Interface changes in a minibinder against a Capnocytophaga DUF1573 domain-containing protein

The binder covers two parts of the surface of its target, a DUF1573 domain-containing protein from Capnocytophaga. One is an alanine-rich helix near the N terminus with its flanking loops. The other is a patch of strands and loops presenting valine, threonine and asparagine side chains.

Target sequence: MKRIFLLVGVALLAACNNNGTDAANKIKQSNLEAAEKLAEQATQFPQIKFEETTHDFGEIKQNVEVQTSFNFKNTGKVPLVITNATSSCGCTVPEYPKEAIAPGESGAIKVVYNGSGKDAISKTVTLTTNTEQGTELLTIKAFVKE

Starting design, a helical minibinder of 83 residues: DFLLRELLRELREARNPPGDIRYFRRISVLVQRIRRNEGRFGGISPRPLRLFIRFAWRVVANGRLTREQIEIMIDFVEAFLSQ

Backbone model:
């Protein structure tokens, strides 16, 4: 009995089992199978379509706040989620919908610039999304006069 | 390593209650960062890690997390952190 188990153990080691220290040995088999099945499927992504990705405020007065909205539509077949929005400086504040945008629905990114620069300025907003690209870039421009 | 610990924390919070968009957003950011840094997890067996990243990215792309998907992701990440 002990000798039979030793032979089986040696055969298993010799034959194939490379999972002795592999994390796969600690993962439930049903979860491995579910993950494999989903990972093999073609992925559907939302698609975000902006009307415009650059906005030029033109001439603005220094330290006078201006704002615009970047309108978009989810042209994909799955929900679009904007997971984060950041800007190149604290002078530019993005605001984005926190809820999912259903297929075919629209939303807007509000961008507020505080007017703190001088002369020609260009500021960027980076959105993180669940699209295939994963990020979207929006740009504001202005000429700031005293 | 830090990313996996943070992901596990968010996943555990997201299971109760499932479907909260706030947790989906944070988990999505972490999954994207893990995917971008796949080569930096040298202490983790590469085949299960690649499977996890493909699976997790497809879940994120679909725009919501189910309870079943959260539990699957927890199982993977717990295994990675126990190495």
């Amino acid at each position: 009995m002990k000798r039979i188990f030793l032979l089986v153990g040696v055969a298993l080691l010799a034959a194939c089992n490379n999972n002795g220290t592999d994390a796969a040995n600690k993962i439930k088999q049903s979860n491995l199978e579910a993950a494999e099945k989903l990972a093999e499927q073609a992925t559907q992504f939302p698609q975000i379509k902006f009307e415009e990705t650059t906005h030029d405020f033109g001439e603005i007065k220094q330290n006078v706040e201006v704002q615009t909205s970047f309108n978009f539509k989810n042209t994909g077949k799955v929900p679009l989620v904007i997971t984060n929005a950041t800007s190149s400086c604290g002078c530019t504040v993005p605001e984005y919908p926190k809820e999912a945008i259903a297929p075919g629905e629209s939303g807007a990114i509000k961008v507020v610039y505080n007017g703190s620069g001088k002369d020609a300025i260009s500021k960027t907003v980076t959105l993180t999304t669940n699209t295939e690209q994963g990020t979207e870039l929006l740009t504001i421009k202005a000429f700031v006069k005293e | 390593d830090f990313l996996l610990r943070e992901l596990l924390r968010e996943l555990r919070e997201a299971r109760n209650p499932p479907g909260d968009i706030r947790y989906f957003r944070r988990i999505s950011v972490l999954v994207q960062r893990i995917r971008r840094n796949e080569g930096r997890f040298g202490g983790i067996s590469p085949r299960p890690l690649r499977l996890f990243i493909r699976f997790a990215w497809r879940v994120v792309a679909n725009g919501r997390l189910t309870r079943e998907q959260i539990e699957i992701m927890i199982d993977f990440v717990e295994a990675f952190l126990s190495q």

All structures and effects on binding described here are computed, with an interface score standing in for experiment. Each mutant is made from, and compared with, the best design so far, called the parent. Target residues are labeled as such, and all others belong to the binder.

R54V + A79F is inferior to the parent by the score. In helix 3, Val54 still touches target Ala39 but cannot donate the hydrogen bond that Arg54 makes to its backbone. In helix 4, Phe79 keeps the alanine's contacts with target Lys26 and Ile27, but both it and Phe80 lose target Ala23, and a backbone hydrogen bond from Ser82 disappears. The large ring may hold this helix end away from the target.

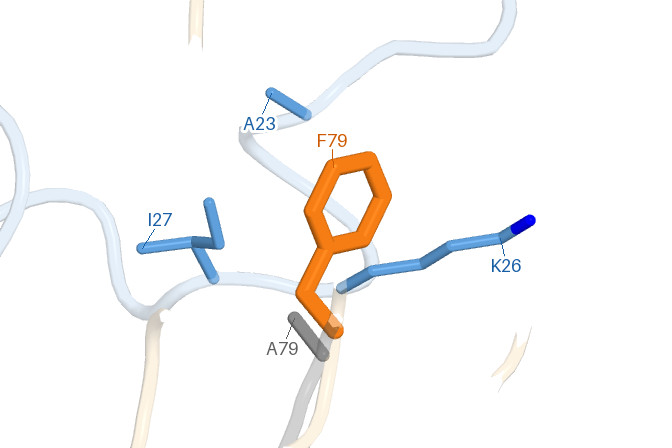
A79F beside target Ala23, Lys26 and Ile27, with the old side chain in gray, the new one in orange and target residues in blue. In every panel, a dashed line is a polar contact in that particular model; a bond that most other predictions lack is treated as absent in the text.

With R47L + F55I + G63I, predicted affinity falls. Of the replaced residues, only Phe55 is firmly engaged, lying against target Ala35 and Leu38. The mutant is not placed reliably, but a shorter, branched isoleucine may cover that surface poorly, and losing Gly63 may strain its loop.

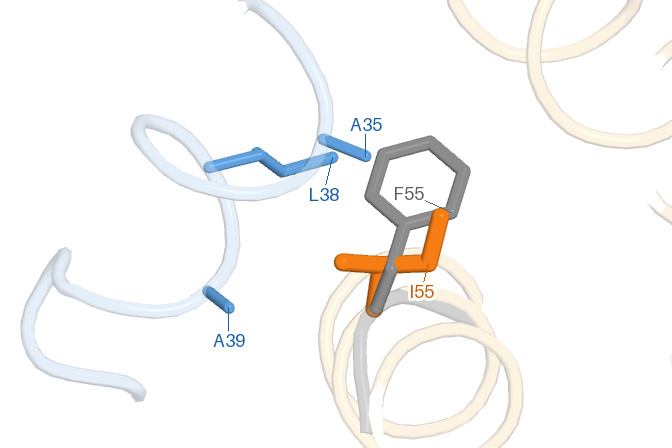
F55I near target Ala35, Leu38 and Ala39.

P48R + D75K is computed to be highly unfavorable. In the parent, Pro48 touches target Ala24, while Asp75 hydrogen-bonds to target Asn31 and the backbone of target Lys28. Lysine cannot accept hydrogen bonds as a carboxylate does, a possible cause that the uncertain mutant structure cannot confirm.

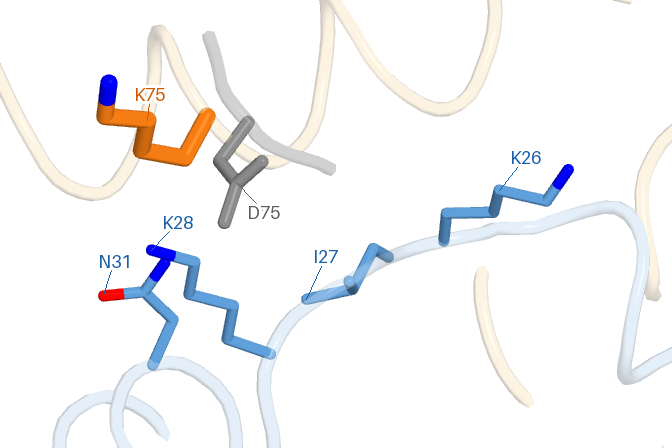
D75K with target Ile27, Lys28 and Asn31.

For I21F + R54S + F80Y, predicted binding is greatly reduced, and no dependable complex emerges. The original residues contact target Val81, Ala39 and Ala23, respectively. Serine is probably too short to reach the backbone that Arg54 bonds to, and the other changes add bulk that may not fit.

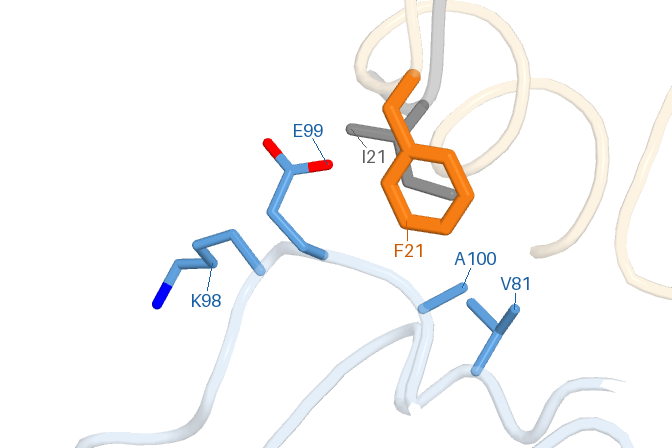
I21F near target Val81, Lys98 and Glu99.

The mutant A61R + I72L + S82D is far inferior by the score, and its placement is uncertain. Ala61 sits against target Phe45 with its backbone bonded to target Asn130, a close approach that may leave no room for arginine. The contact of Ile72 with target Asn31 and the hydrogen bonds of Ser82 to target Lys26 are also at stake.

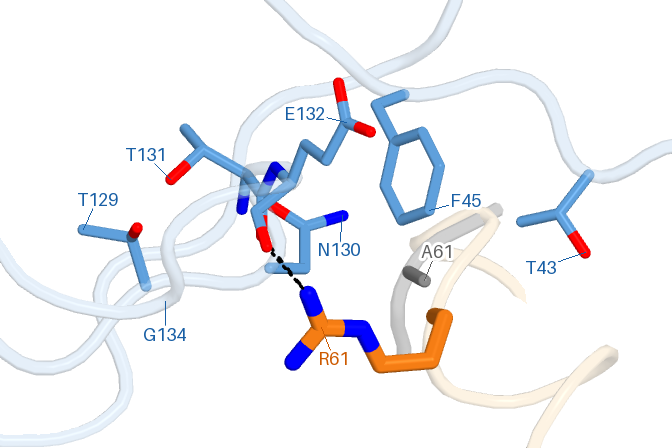
A61R among target Thr43, Phe45 and Asn130.

R25E + R54A + I72E makes predicted affinity fall steeply. Arg25, in helix 2, lies across target Val81, Thr83 and Lys98 and hydrogen-bonds to the backbone of the last. The new contacts are unresolved, but neither glutamate nor alanine can replace an arginine as a donor to the target backbone.

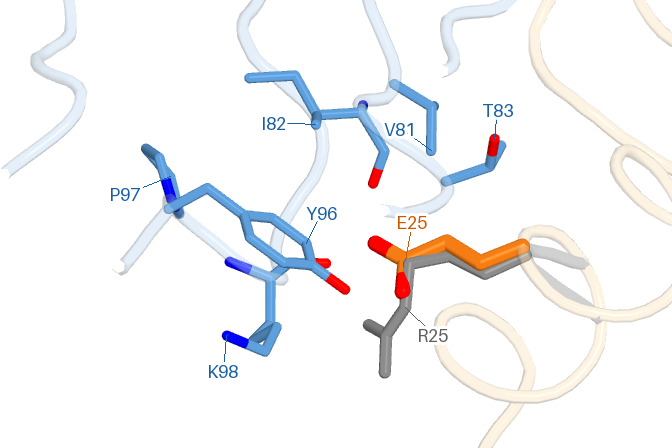
R25E laid onto the parent's pose, near target Val81, Thr83 and Lys98.

R25A + S45N + G63N is computed to be strongly unfavorable and yields no trustworthy structure. The loop residues Ser45 and Gly63 only graze the target, so truncation of Arg25 is a plausible cause, although reduced loop flexibility could contribute.

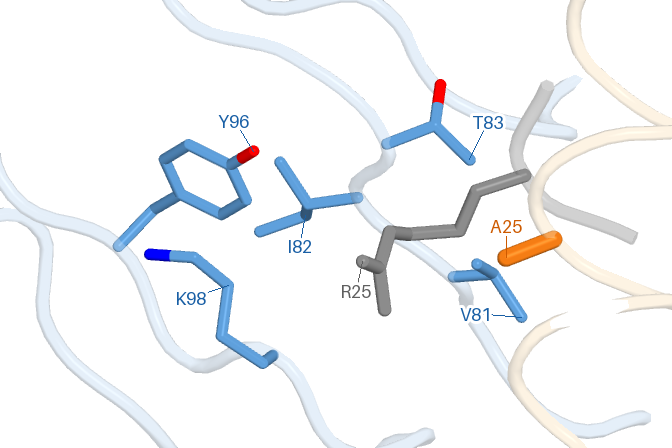
R25A with target Val81, Thr83 and Lys98.

With F24H + L51E, predicted binding is sharply reduced. Phe24 rests on target Val81, and Leu51 on target Ala35 and Glu36. The mutant's geometry is doubtful, but both changes put polar groups at nonpolar contacts, and Glu51 may be repelled by target Glu36.

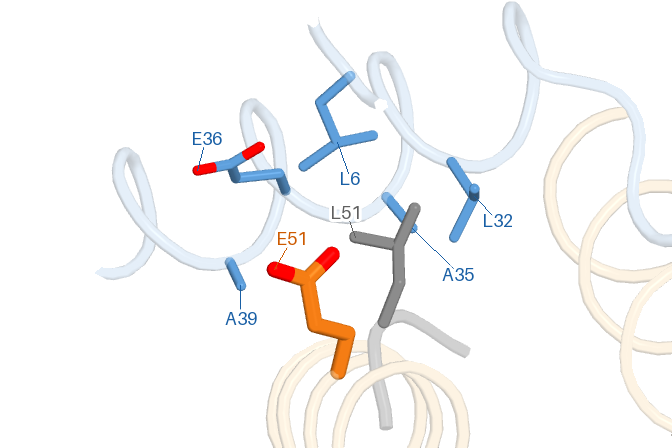
L51E beside target Leu32, Ala35 and Glu36.

L51N + D75L + Q83L is much inferior by the score, with no reliable binding mode. Asparagine offers the target helix less nonpolar surface than Leu51 does. The new leucine side chains, conversely, cannot hydrogen-bond where Asp75 meets target Lys28 and Asn31 or where Gln83 meets the backbone of target Thr21.

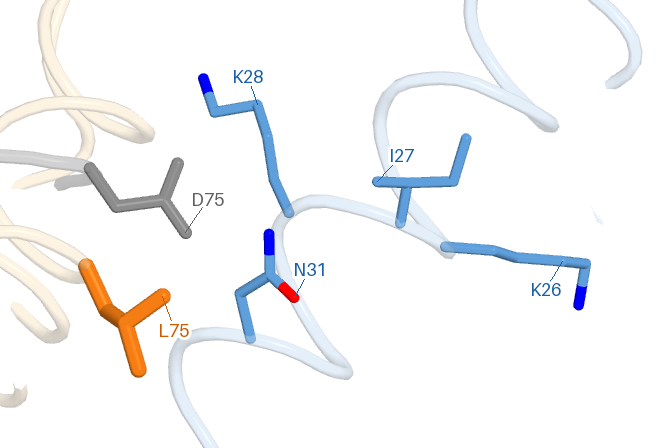
D75L near target Ile27, Lys28 and Asn31.

For R58Y + I72S + D75E, predicted affinity falls a long way. Arg58 contacts target Leu38 and hydrogen-bonds to target Thr43 and the backbone of target Gln41, a network that tyrosine is unlikely to reproduce. Ser72 offers less packing surface, and Glu75 keeps its charge at a longer reach. The model is too uncertain to distinguish these effects.

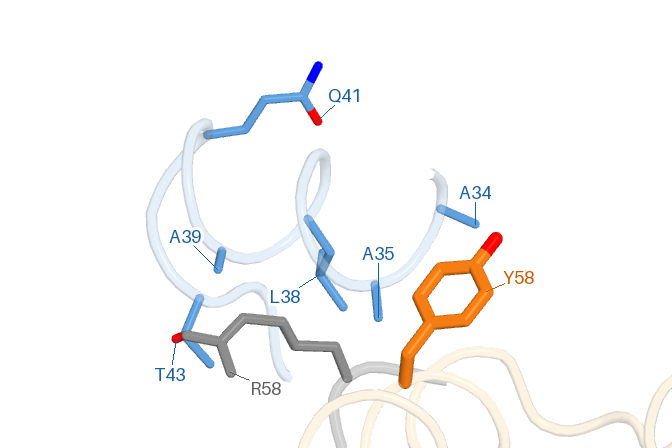
R58Y among target Leu38, Gln41 and Thr43.

R25W + R54F is computed to be very unfavorable, and the binder's position is ill defined. Both arginines combine packing with a hydrogen bond to the target backbone, at target Lys98 and Ala39, respectively. Aromatic bulk appears to be a poor substitute at one or both sites.

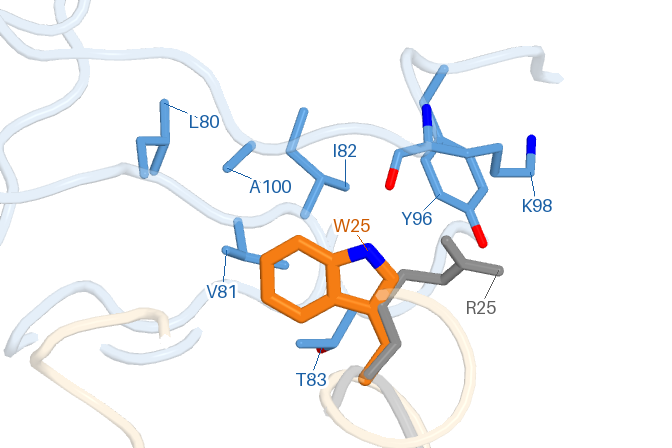
R25W laid onto the parent's pose, beside target Val81, Tyr96 and Lys98.

Q32F + W57R + T66S leaves predicted binding essentially unchanged, and the parent is retained. Phe32 exchanges the glutamine's hydrogen bond to the backbone of target Thr129 for packing against target Thr128 and Thr135. Arg57 only brushes target Phe45, on which Trp57 rests, and position 66 makes no lasting contact. A gain and a loss may cancel.

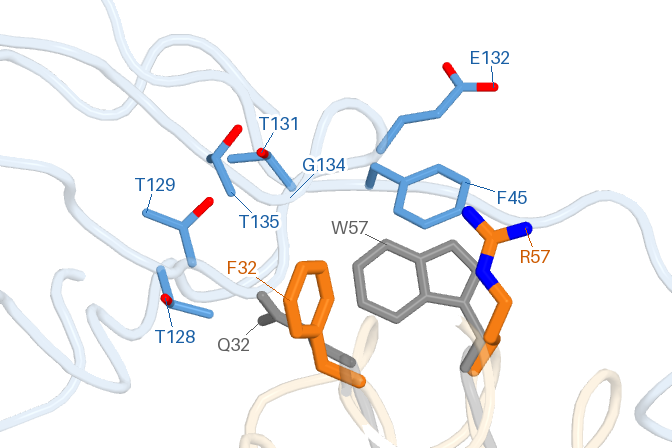
Q32F and W57R with target Phe45, Thr128 and Thr135.

With R47Q + F55M, predicted affinity rises, and this mutant becomes the parent. Neither residue at position 47 engages the target steadily. Met55 preserves the contacts with target Ala35 and Leu38, while Val59 replaces Arg58 against target Leu38 and Val60 loses its backbone hydrogen bond to target Asn130. Flexible, unbranched methionine may let the helices fit together better than phenylalanine or isoleucine does, although removing the charge at 47 could also matter.

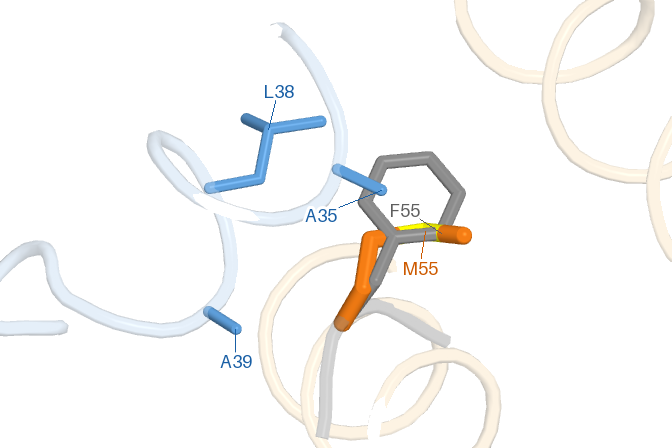
F55M beside target Ala35, Leu38 and Ala39.

S28F + V29Q is inferior to this parent by the score. Both helix 2 positions keep touching target Thr83. Phe28 also reaches target Thr129 and Asn130, and Gln29 bonds to the backbone of target Thr83. However, Arg25 leaves target Val81 and Gln32 loses its hydrogen bond, suggesting that the larger side chains displace useful neighbors.

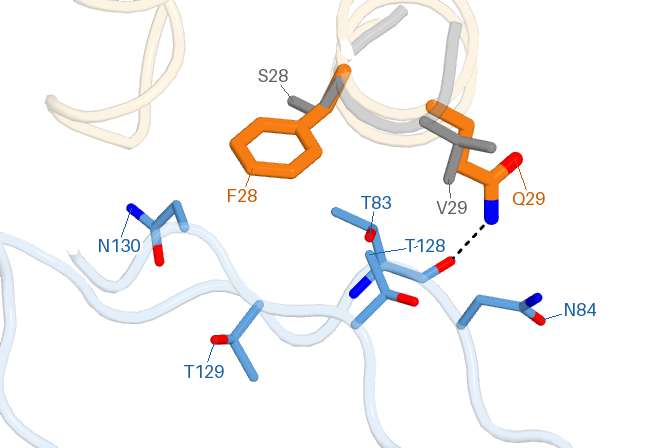
S28F and V29Q near target Thr83, Thr129 and Asn130.

For Q32F + P48Q + N62Q, predicted binding is improved, and all three changes are carried forward. Phe32 gives up the glutamine's hydrogen bond to lie on target Thr128, Gly134 and Thr135, where threonine methyl groups and a bare glycine can accommodate a flat ring. Gln62 bonds to the backbone of target Gln44, which the shorter asparagine hardly reaches, and Val60 regains its bond to target Asn130. These gains apparently outweigh several losses: Gln48 lacks the proline's contacts with target Ala23 and Ala24, and Phe80 and Ser82 also give up interactions with that loop.

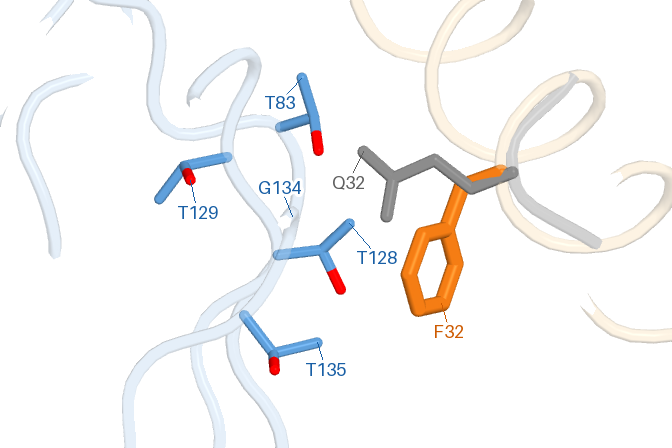
Q32F with target Thr128, Gly134 and Thr135.

R58L + G63S + D75Q is computed to be highly unfavorable. Leu58 keeps the arginine's packing and adds target Phe45, but forfeits its hydrogen bond to the backbone of target Ala39. Ser63 gains contact with target Pro79, while Ile21 and Arg25 lose target Val81 and Thr83, respectively. Gln75 retains the aspartate's hydrogen-bond partners, though without a charge. The contacts only partly explain so large an effect.

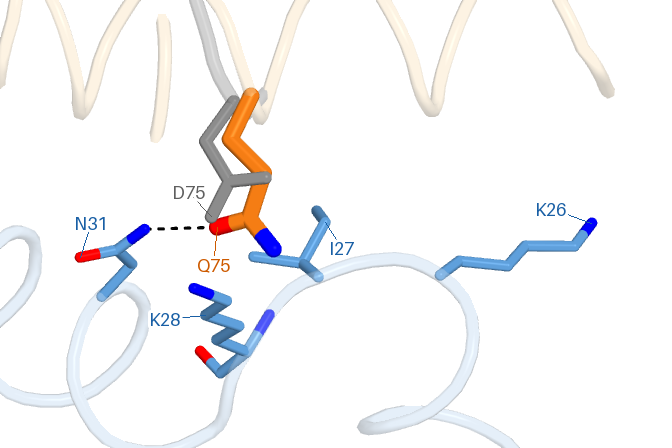
D75Q beside target Ile27, Lys28 and Asn31.

With S28H + E68R, predicted affinity falls. His28 adds hydrogen bonds to target Thr83 and the backbone of target Thr129, and Arg68 bonds to target Asn31, whereas Glu68 has no stable partner. Val60, however, loses its bond to target Asn130. Like Phe28, His28 presses on that target residue, so a ring here may crowd the site.

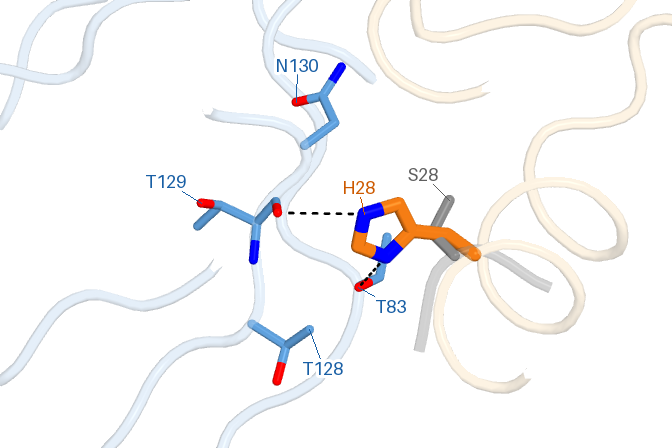
S28H among target Thr83, Thr129 and Asn130.

R25W + M55F + F76P is far inferior by the score and cannot be positioned with confidence. It removes the bond from Arg25 to target Lys98, reverts Met55, and deletes the ring that covers target Ile27, Leu32 and Ala35. Proline is also likely to distort helix 4.

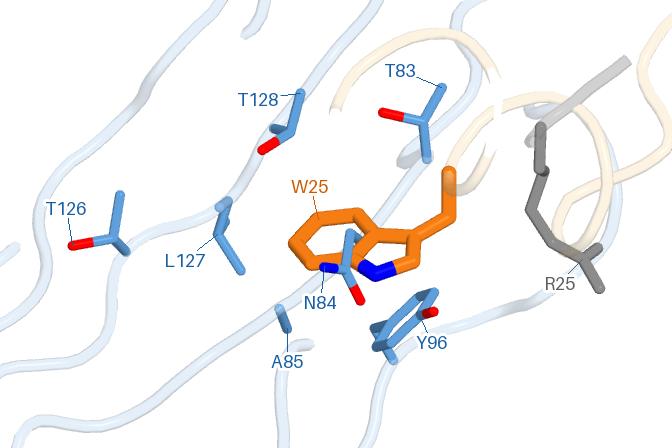
R25W laid onto the parent's pose, near target Thr83, Tyr96 and Thr128.

I21L + V60L + E68R is superior by the score and is kept. Leu21, in a loop, contacts target Glu99 instead of target Val81, and Leu60 retains the backbone bond to target Asn130. Arg68 again bonds to target Asn31, and new hydrogen bonds join Arg35 to the backbone of target Glu132 and Arg58 to target Thr43. This suggests that His28 was the liability in the earlier pairing with Arg68, though no change here is isolated.

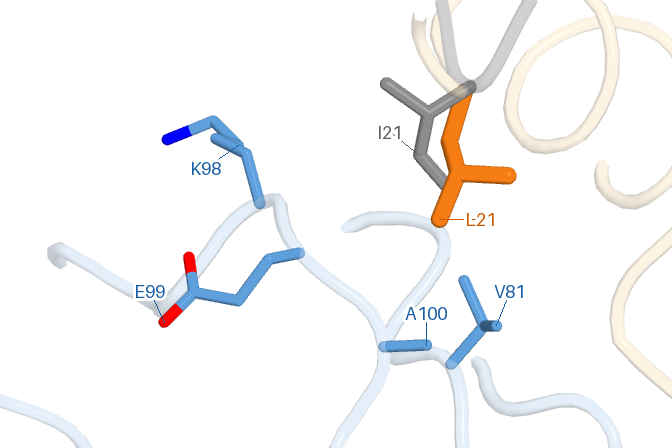
I21L with target Val81, Lys98 and Glu99.

This mutant is the best design overall, with a confidently modeled interface and predicted binding greatly improved over the start. It carries I21L + Q32F + R47Q + P48Q + F55M + V60L + N62Q + E68R.

Final sequence: DFLLRELLRELREARNPPGDLRYFRRISVLVFRIRRNEGRFGGISPQQLRLFIRMAWRVLAQGRLTRRQIEIMIDFVEAFLSQ

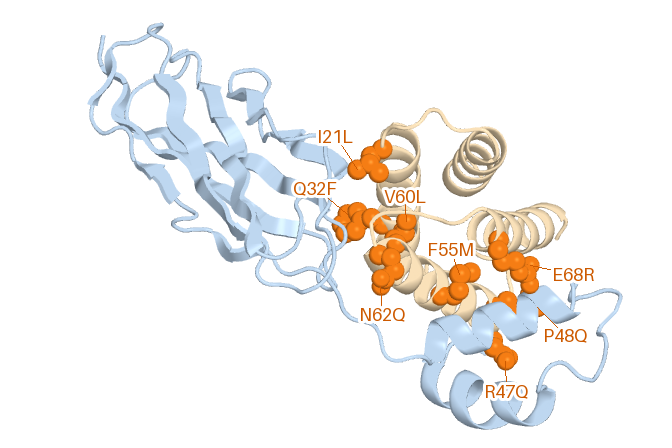
The whole final complex, with the target in pale blue, the binder in pale orange and side chains that differ from the start as orange spheres.

Because every mutant combines changes, preferences at single positions remain inferences. Along the target helix, the predictions favor nonpolar side chains at Leu51, Met55, Val59, Ile72 and Phe76, with Asp75 and Arg68 bonding to target Asn31. They favor arginines at 25, 54 and 58, which are long enough to pack while donating hydrogen bonds to the target backbone. Aromatic rings appear suited to position 24 on target Val81, position 32 on target Thr128 and Thr135, and position 57 on target Phe45. Small residues are preferred at Ser28, Ala61, Gly63 and Ala79, and the backbone at 60 and 61 holds target Asn130. The predictions disfavor mutants that replace Asp75 or the backbone-binding arginines, make position 51 polar, put a ring at 28 or introduce proline into helix 4.